Side-chain substitutions in a minibinder against a bacterial EVE domain

The site on this bacterial EVE domain-containing protein poses a problem of mixed chemistry. It consists largely of loops, with prolines and aromatic rings scattered among acidic and basic side chains. A binder has to cover the nonpolar surfaces while leaving each charge access to water or a partner.

Target sequence: MNYWLMKSEPDVFGIEHLKKMPKKTEHWDGVRNYQARNMMRDDMKKGDMVFFYHSNCKEPGIVGLMEVVREGYPDHTAFNPEEKYYDPKSDPDNPRWIMVDIRYKRMTKRLISLQELKEYKSLEDCPLVRKGNRLSIMPFTKKQWDFILGREDKKPA

Starting binder, 64 residues with two helices joined by a loop: MSKALQLVLLFIKVKRDFTDFRNEFVRSGDANEKTLKRLDKGIAFSKKMIKHHFKRYLRELAAQ

This is the structural model for those sequences.
Amino acid sequence: MNYWLMKSEPDVFGIEHLKKMPKKTEHWDGVRNYQARNMMRDDMKKGDMVFFYHSNCKEPGIVGLMEVVREGYPDHTAFNPEEKYYDPKSDPDNPRWIMVDIRYKRMTKRLISLQELKEYKSLEDCPLVRKGNRLSIMPFTKKQWDFILGREDKKPA
Amino acid sequence: MSKALQLVLLFIKVKRDFTDFRNEFVRSGDANEKTLKRLDKGIAFSKKMIKHHFKRYLRELAAQ
Repeated sequence: MNYWLMKSEPDVFGIEHLKKMPKKTEHWDGVRNYQARNMMRDDMKKGDMVFFYHSNCKEPGIVGLMEVVREGYPDHTAFNPEEKYYDPKSDPDNPRWIMVDIRYKRMTKRLISLQELKEYKSLEDCPLVRKGNRLSIMPFTKKQWDFILGREDKKPA
Repeated sequence: MSKALQLVLLFIKVKRDFTDFRNEFVRSGDANEKTLKRLDKGIAFSKKMIKHHFKRYLRELAAQ
């Protein structure tokens, strides 16, 4: 079982939107970074656990948990010129962009903000808090995952 | 099994799942236009990919 974090802008698609989906399930489209695509294509497995992270908002941070319920398959939005993340070089014989399906599990008991996460020494090697990291999808070790979940019952430092 | 045929079978399953999900969403009374549109785009793409890769499979058979 692997552990991940995936970023989404709450004004576009937030955790409350996912929670209201039928079966609380949605396809995670629009990923256009090769490193992130490779993780979804090659490393994400059904049953993997994922932090839902709200980005580009007033208080960015981890707001909930979700599960991978379908492994990587072609992202259809790459083929449609009306889509924001359209790729005109898309080839049906070699689809370059990949999505997964995710299912809502629960909200965290509180927002675990990026500001708070940056204060923890045990997370200094975590991709999320690393300077210059622009990935919207990233792996966590089990130790990092368990540490972050352990903060749910505690007040921010 | 050929790669083209594997992709046909993949997209048949994806299309079925999106269709079932769409039908359940409508029956639940929670359906909204934006979500139905997103599901319909996935269904339409899956149909195109089934057709595309089945033609590819037939070409590969003819070349044997």

All structures and binding effects here are computed rather than measured. Each round modifies the template, meaning the best design so far.

Round 1 flags Gly42Thr for a possible loss of predicted affinity. Gly42, in binder helix 2, grazes target His76, and the threonine variant cannot be placed reliably on the target. A branched side chain may crowd this spot. The template keeps glycine.

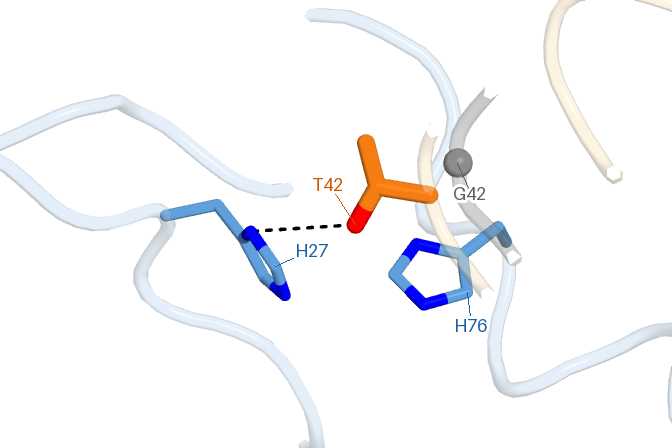
Gly42Thr with target His27 and His76, showing the old residue in gray, the new in orange and the target's in blue. The close-ups each come from a single predicted structure, whose polar contacts are dashed; a bond that most other predictions lack is treated as absent in the text.

In round 2, the predicted affinity conferred by Glu24Gln trails the template's by a wide margin. Glu24, in helix 1, lies against target Lys23, while the variant yields no dependable pose. Glutamine is similar in size but neutral, which suggests that the negative charge matters. Glu24 stays.

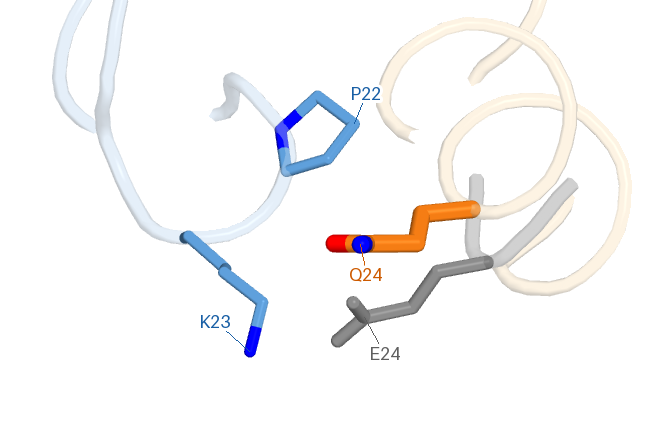
Glu24Gln with target Pro22 and Lys23.

With Val14Leu in round 3, modelled affinity falls. Val14, in helix 1, rests on target Tyr73, and the variant's placement is uncertain. Both side chains are nonpolar, so leucine's extra length or different branching is the likelier cause. Valine is retained.

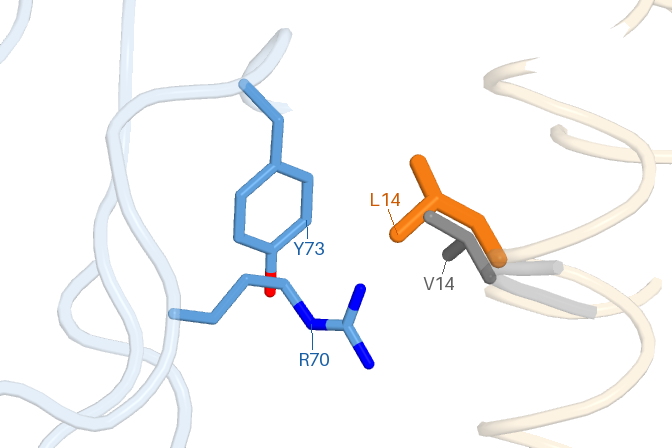
Val14Leu with target Arg70 and Tyr73.

When Ser28Asp/Lys48Phe is introduced in round 4, predicted binding improves. Position 28, in helix 1, has no persistent target contact before or after. In helix 2, Lys48 has none either, but Phe48 meets target Pro92. Aromatic rings pair well with proline, though neither substitution is tested alone. Both enter the template.

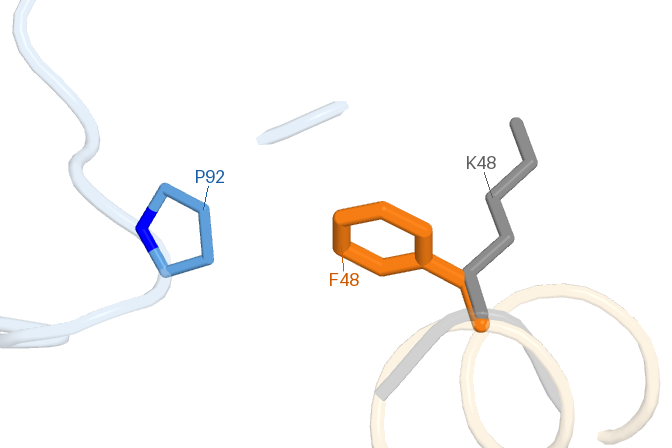
Lys48Phe with target Pro92.

Round 5 flags Arg38Lys for a possible drop in computed affinity. Either helix 2 residue forms salt bridges with target Glu26 and Asp29, but lysine only leans on target His27, where arginine makes a hydrogen bond. Arginine's broad guanidinium group probably serves these partners better, and it stays.

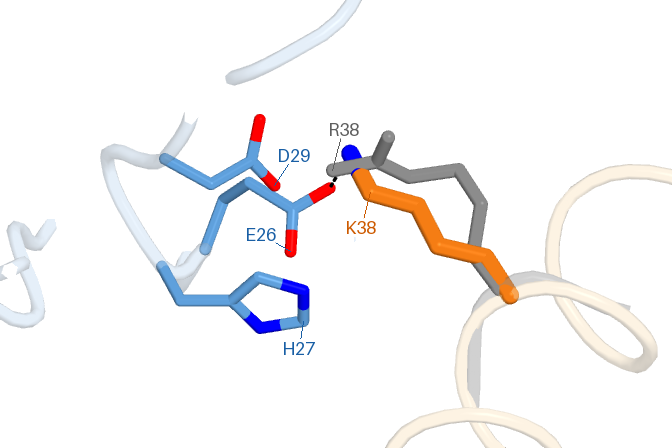
Arg38Lys with target Glu26, His27 and Asp29.

In round 6, the predicted affinity conferred by Arg56Leu far exceeds the template's. This helix 2 position only brushes target Asp93 with either residue. Elsewhere, binder Glu24 gains a salt bridge to target Lys23, and binder Phe18 loses contact with target His76. The local contacts do not explain so large a gain. Leu56 is carried forward.

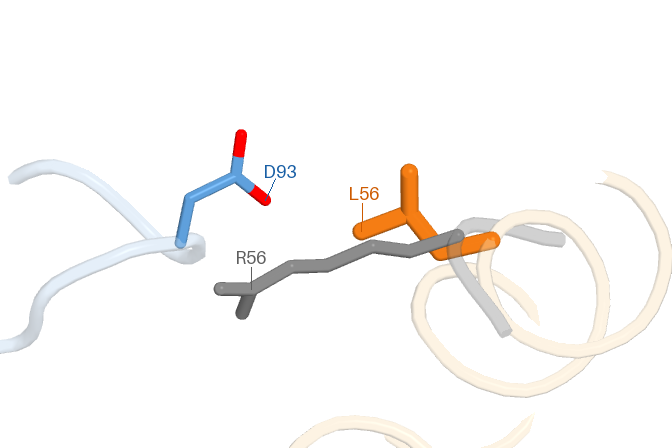
Arg56Leu with target Asp93.

With Phe25Ile in round 7, modelled affinity rises. Phe25, in helix 1, contacts target Pro22, whereas isoleucine also reaches Lys23. Packing shifts along the helix: binder Leu10 moves from target Tyr73 to Pro74, binder Phe18 moves from target His27 to Tyr73, and binder Asp17 replaces Val14 against target Arg70. The smaller side chain may let the helix settle better. Ile25 joins the template.

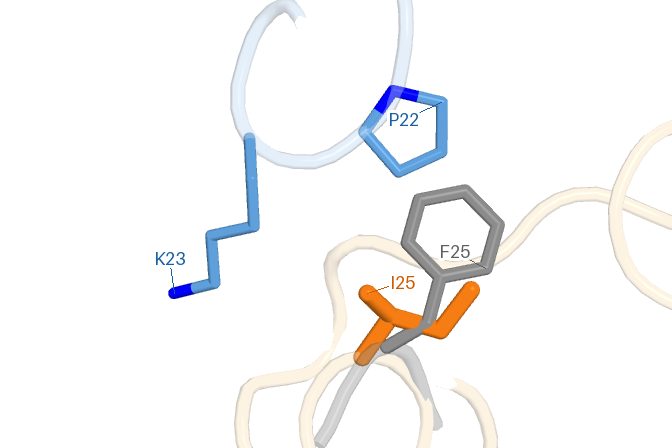
Phe25Ile with target Pro22 and Lys23, the old binder overlaid on the new pose.

When Lys41Thr is introduced in round 8, predicted binding is essentially unchanged. Lys41, in helix 2, now only skims target His76, Asn80 and Glu83, and threonine skims just His76. There seems to be little to lose here, and the template stands.

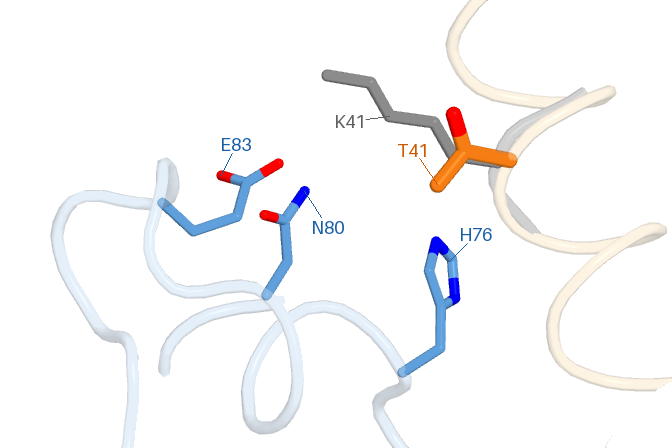
Lys41Thr with target His76, Asn80 and Glu83.

Round 9 flags Thr35Phe as possibly neutral for predicted affinity. Thr35, in helix 2, sits against target Pro22, and phenylalanine covers Met21 as well. Target His27 gains packing from binder Phe18 but loses its hydrogen bond with binder Arg38, so the changes may cancel. Thr35 remains.

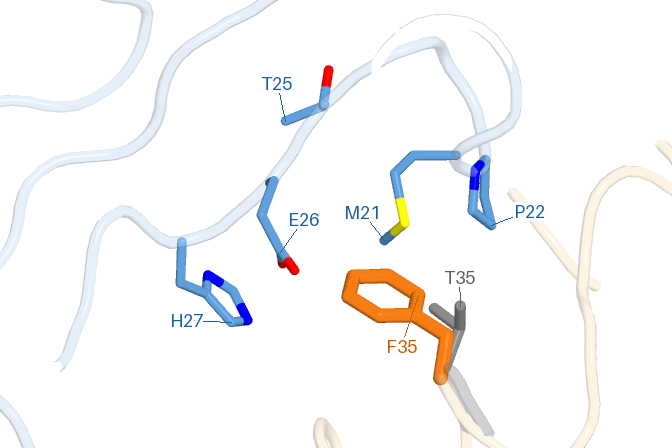
Thr35Phe with target Met21, Pro22, Thr25, Glu26 and His27.

In round 10, the computed affinity conferred by Leu10Ile/Asp30His falls far short of the template's. In helix 1, Leu10 packs against target Pro74, while isoleucine merely grazes it and Tyr73. In the binder loop, Asp30 contacts target Pro22 and hydrogen-bonds to the Lys23 backbone, and histidine does neither. Binder Met49 also leaves target Pro95. Either substitution could be responsible, and neither is kept.

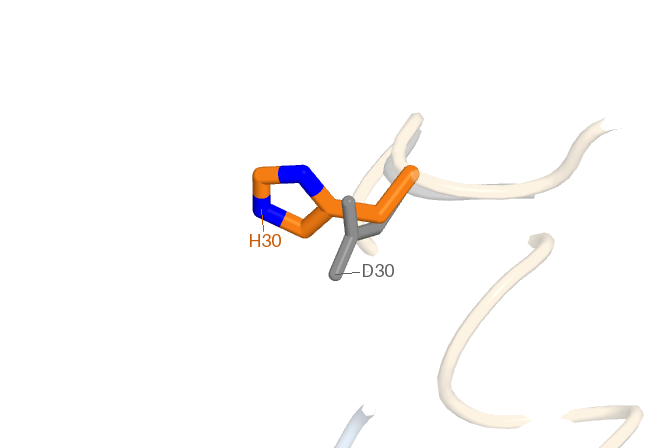
Asp30His, the old binder overlaid on the new pose, with no target residue near enough to draw.

With Phe21Ile in round 11, predicted affinity stays about where it was. This helix 1 position trades target Lys23 and Thr25 for Pro22, and the packing shifts seen along the helix in round 7 reverse. The two arrangements appear comparable, and the template keeps Phe21.

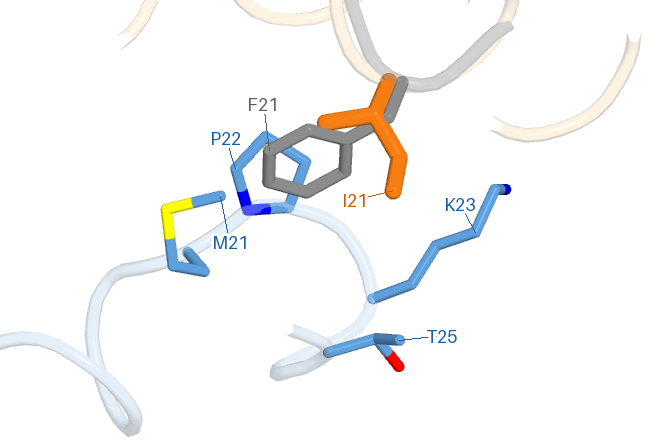
Phe21Ile with target Met21, Pro22, Lys23 and Thr25, the old binder overlaid on the new pose.

When Asp17Asn/Gly42Lys is introduced in round 12, predicted binding is greatly weakened. No reliable complex emerges. Asparagine removes the charge behind Asp17's salt bridge to target Arg70, while lysine adds bulk near target His76, where threonine already fares poorly. Their effects cannot be separated, and both are dropped.

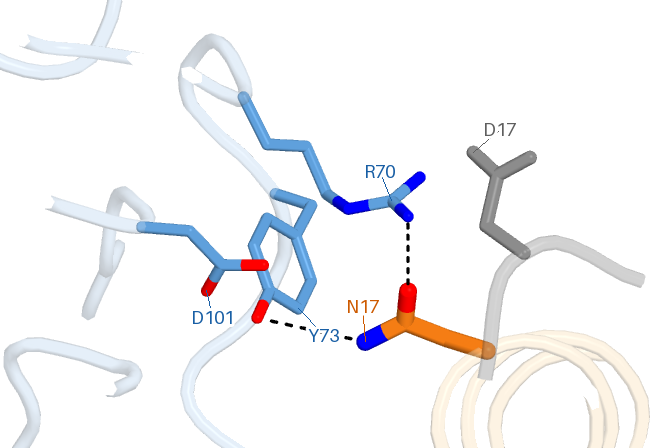
Asp17Asn with target Arg70, Tyr73 and Asp101.

Round 13 flags Asp17Glu as making little apparent difference to modelled affinity. Either acid reaches from helix 1 to pack and pair with target Arg70, suggesting that length is flexible when charge is preserved. Binder Leu7 gains contact with target Pro95, and binder Lys13 is no longer near the like charge of Arg70, without clear benefit. Asp17 stays.

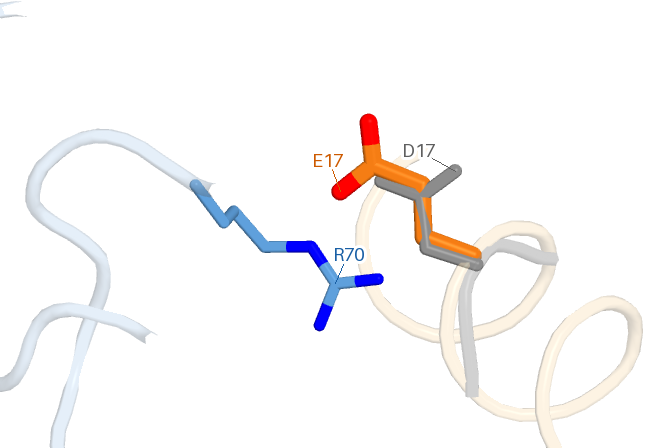
Asp17Glu with target Arg70.

In round 14, the predicted affinity conferred by Lys3Glu/His53Met lags far behind the template's. Lys3, in helix 1, lightly touches target Asp93 and Asn94. His53, in helix 2, hydrogen-bonds to the target Pro92 backbone and rests on Asp93. The variant has no trustworthy pose. Glutamate may repel Asp93, and methionine's side chain cannot donate that bond, but neither effect is isolated. The pair is set aside.

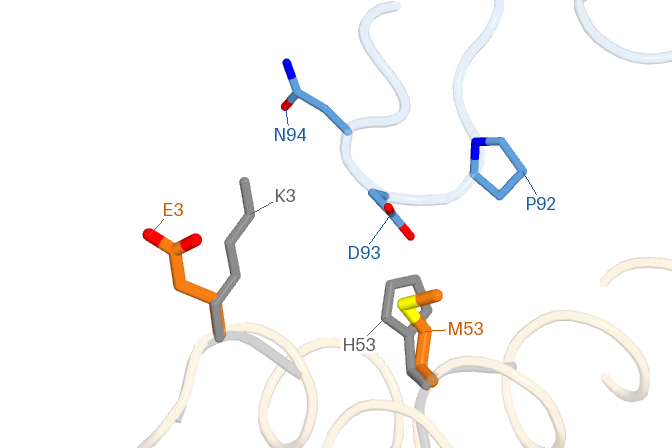
Lys3Glu/His53Met with target Pro92, Asp93 and Asn94, the variant overlaid on the earlier design's pose.

With Asp30Trp in round 15, computed affinity falls sharply. Tryptophan reaches target Lys20 but gives up aspartate's contact with Pro22 and its bond to the Lys23 backbone. Binder Asp28 loses the salt bridge it by now makes with target Lys23, while binder Lys41 gains one with target Glu82. Asp30 is retained, and together with round 10, this suggests that it anchors the binder loop.

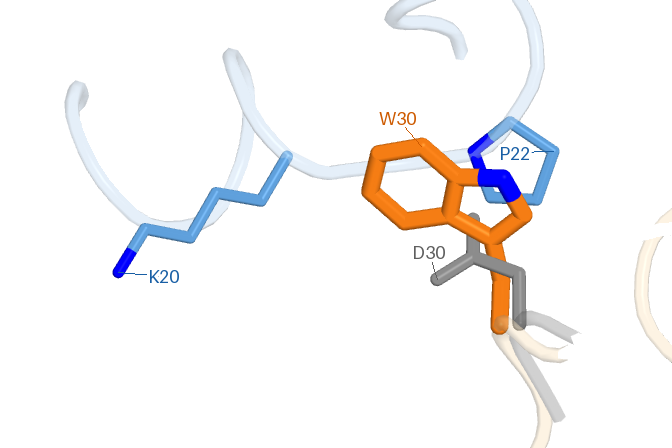
Asp30Trp with target Lys20 and Pro22, the old binder overlaid on the new pose.

When Lys41Val is introduced in round 16, predicted binding hardly changes. Like threonine, valine keeps only the glancing contact with target His76, while binder Leu7 picks up target Pro95. Position 41 again looks tolerant, and the template is unchanged.

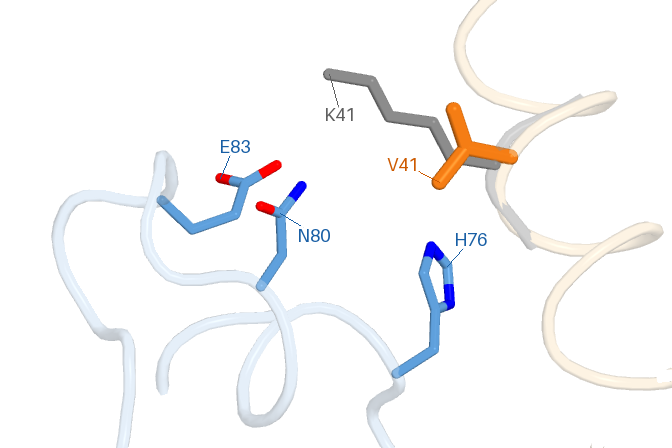
Lys41Val with target His76, Asn80 and Glu83.

Round 17 flags Ala31Lys for a large predicted affinity loss. Ala31, in the binder loop, just reaches target Pro22, whereas lysine finds no lasting partner. Helix 1 repacks around target Arg70, Tyr73 and Pro74, but a similar shift is harmless in round 11. A long, positive side chain may instead disturb the loop near target Lys23. Alanine stays.

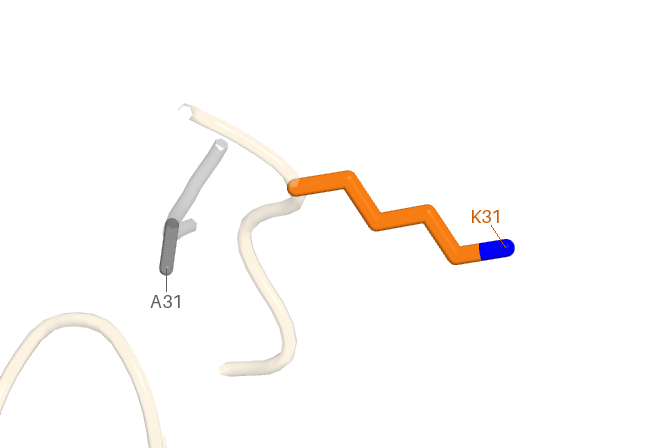
Ala31Lys, the old binder overlaid on the new pose, with no target residue near enough to draw.

In round 18, the modelled affinity conferred by Phe21Ala roughly equals the template's. Like isoleucine, alanine exchanges target Lys23 and Thr25 for Pro22. Binder Val14, Phe18 and Glu24 gain packing while Leu10 and Asp17 lose some, so rearrangement may compensate for the missing ring. The template stands.

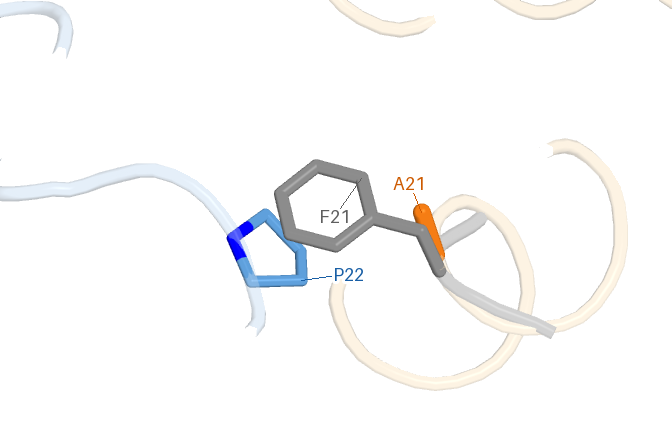
Phe21Ala with target Pro22, the old binder overlaid on the new pose.

The best design of the series carries Phe25Ile/Ser28Asp/Lys48Phe/Arg56Leu. Its interface is modelled with confidence, and it is predicted to bind far better than the start.

Final sequence: MSKALQLVLLFIKVKRDFTDFRNEIVRDGDANEKTLKRLDKGIAFSKFMIKHHFKLYLRELAAQ

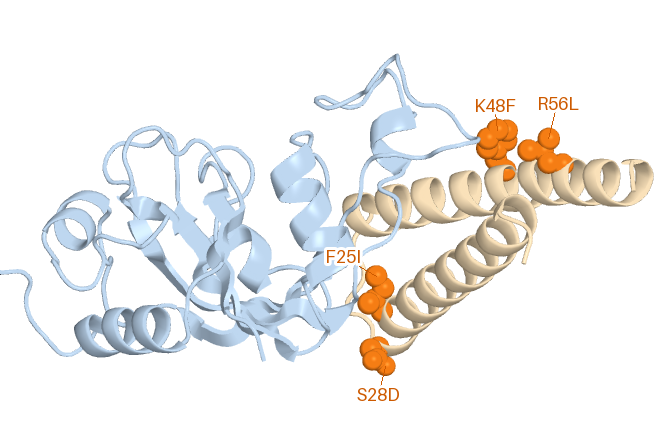
The final complex, with the target pale blue, the binder pale orange and side chains that differ from the start as orange spheres.

The predictions favor a binder that covers the target's prolines and aromatic rings with well-fitted nonpolar side chains. These are binder Ile25 at target Pro22, Leu10 and Phe11 at Pro74, Val14 and Phe18 at Tyr73, Phe45 at His76 and Phe79, and Phe48 and Met49 at Pro92, although several are never varied alone. Leucine is strongly preferred to arginine at binder position 56, for reasons the contacts leave open.

Around this packing, the predictions favor acids at binder positions 17, facing target Arg70, and 24 and 30, facing target Lys23, along with arginine at 38 for target Glu26, His27 and Asp29. Binder His52 and His53 supply hydrogen bonds to target Asp93 and Pro92. Binder positions 21, 35 and 41 tolerate the replacements tried. The models argue against neutralizing binder Glu24, swapping Arg38 for lysine, or adding bulk at Val14, Asp30, Ala31 and Gly42.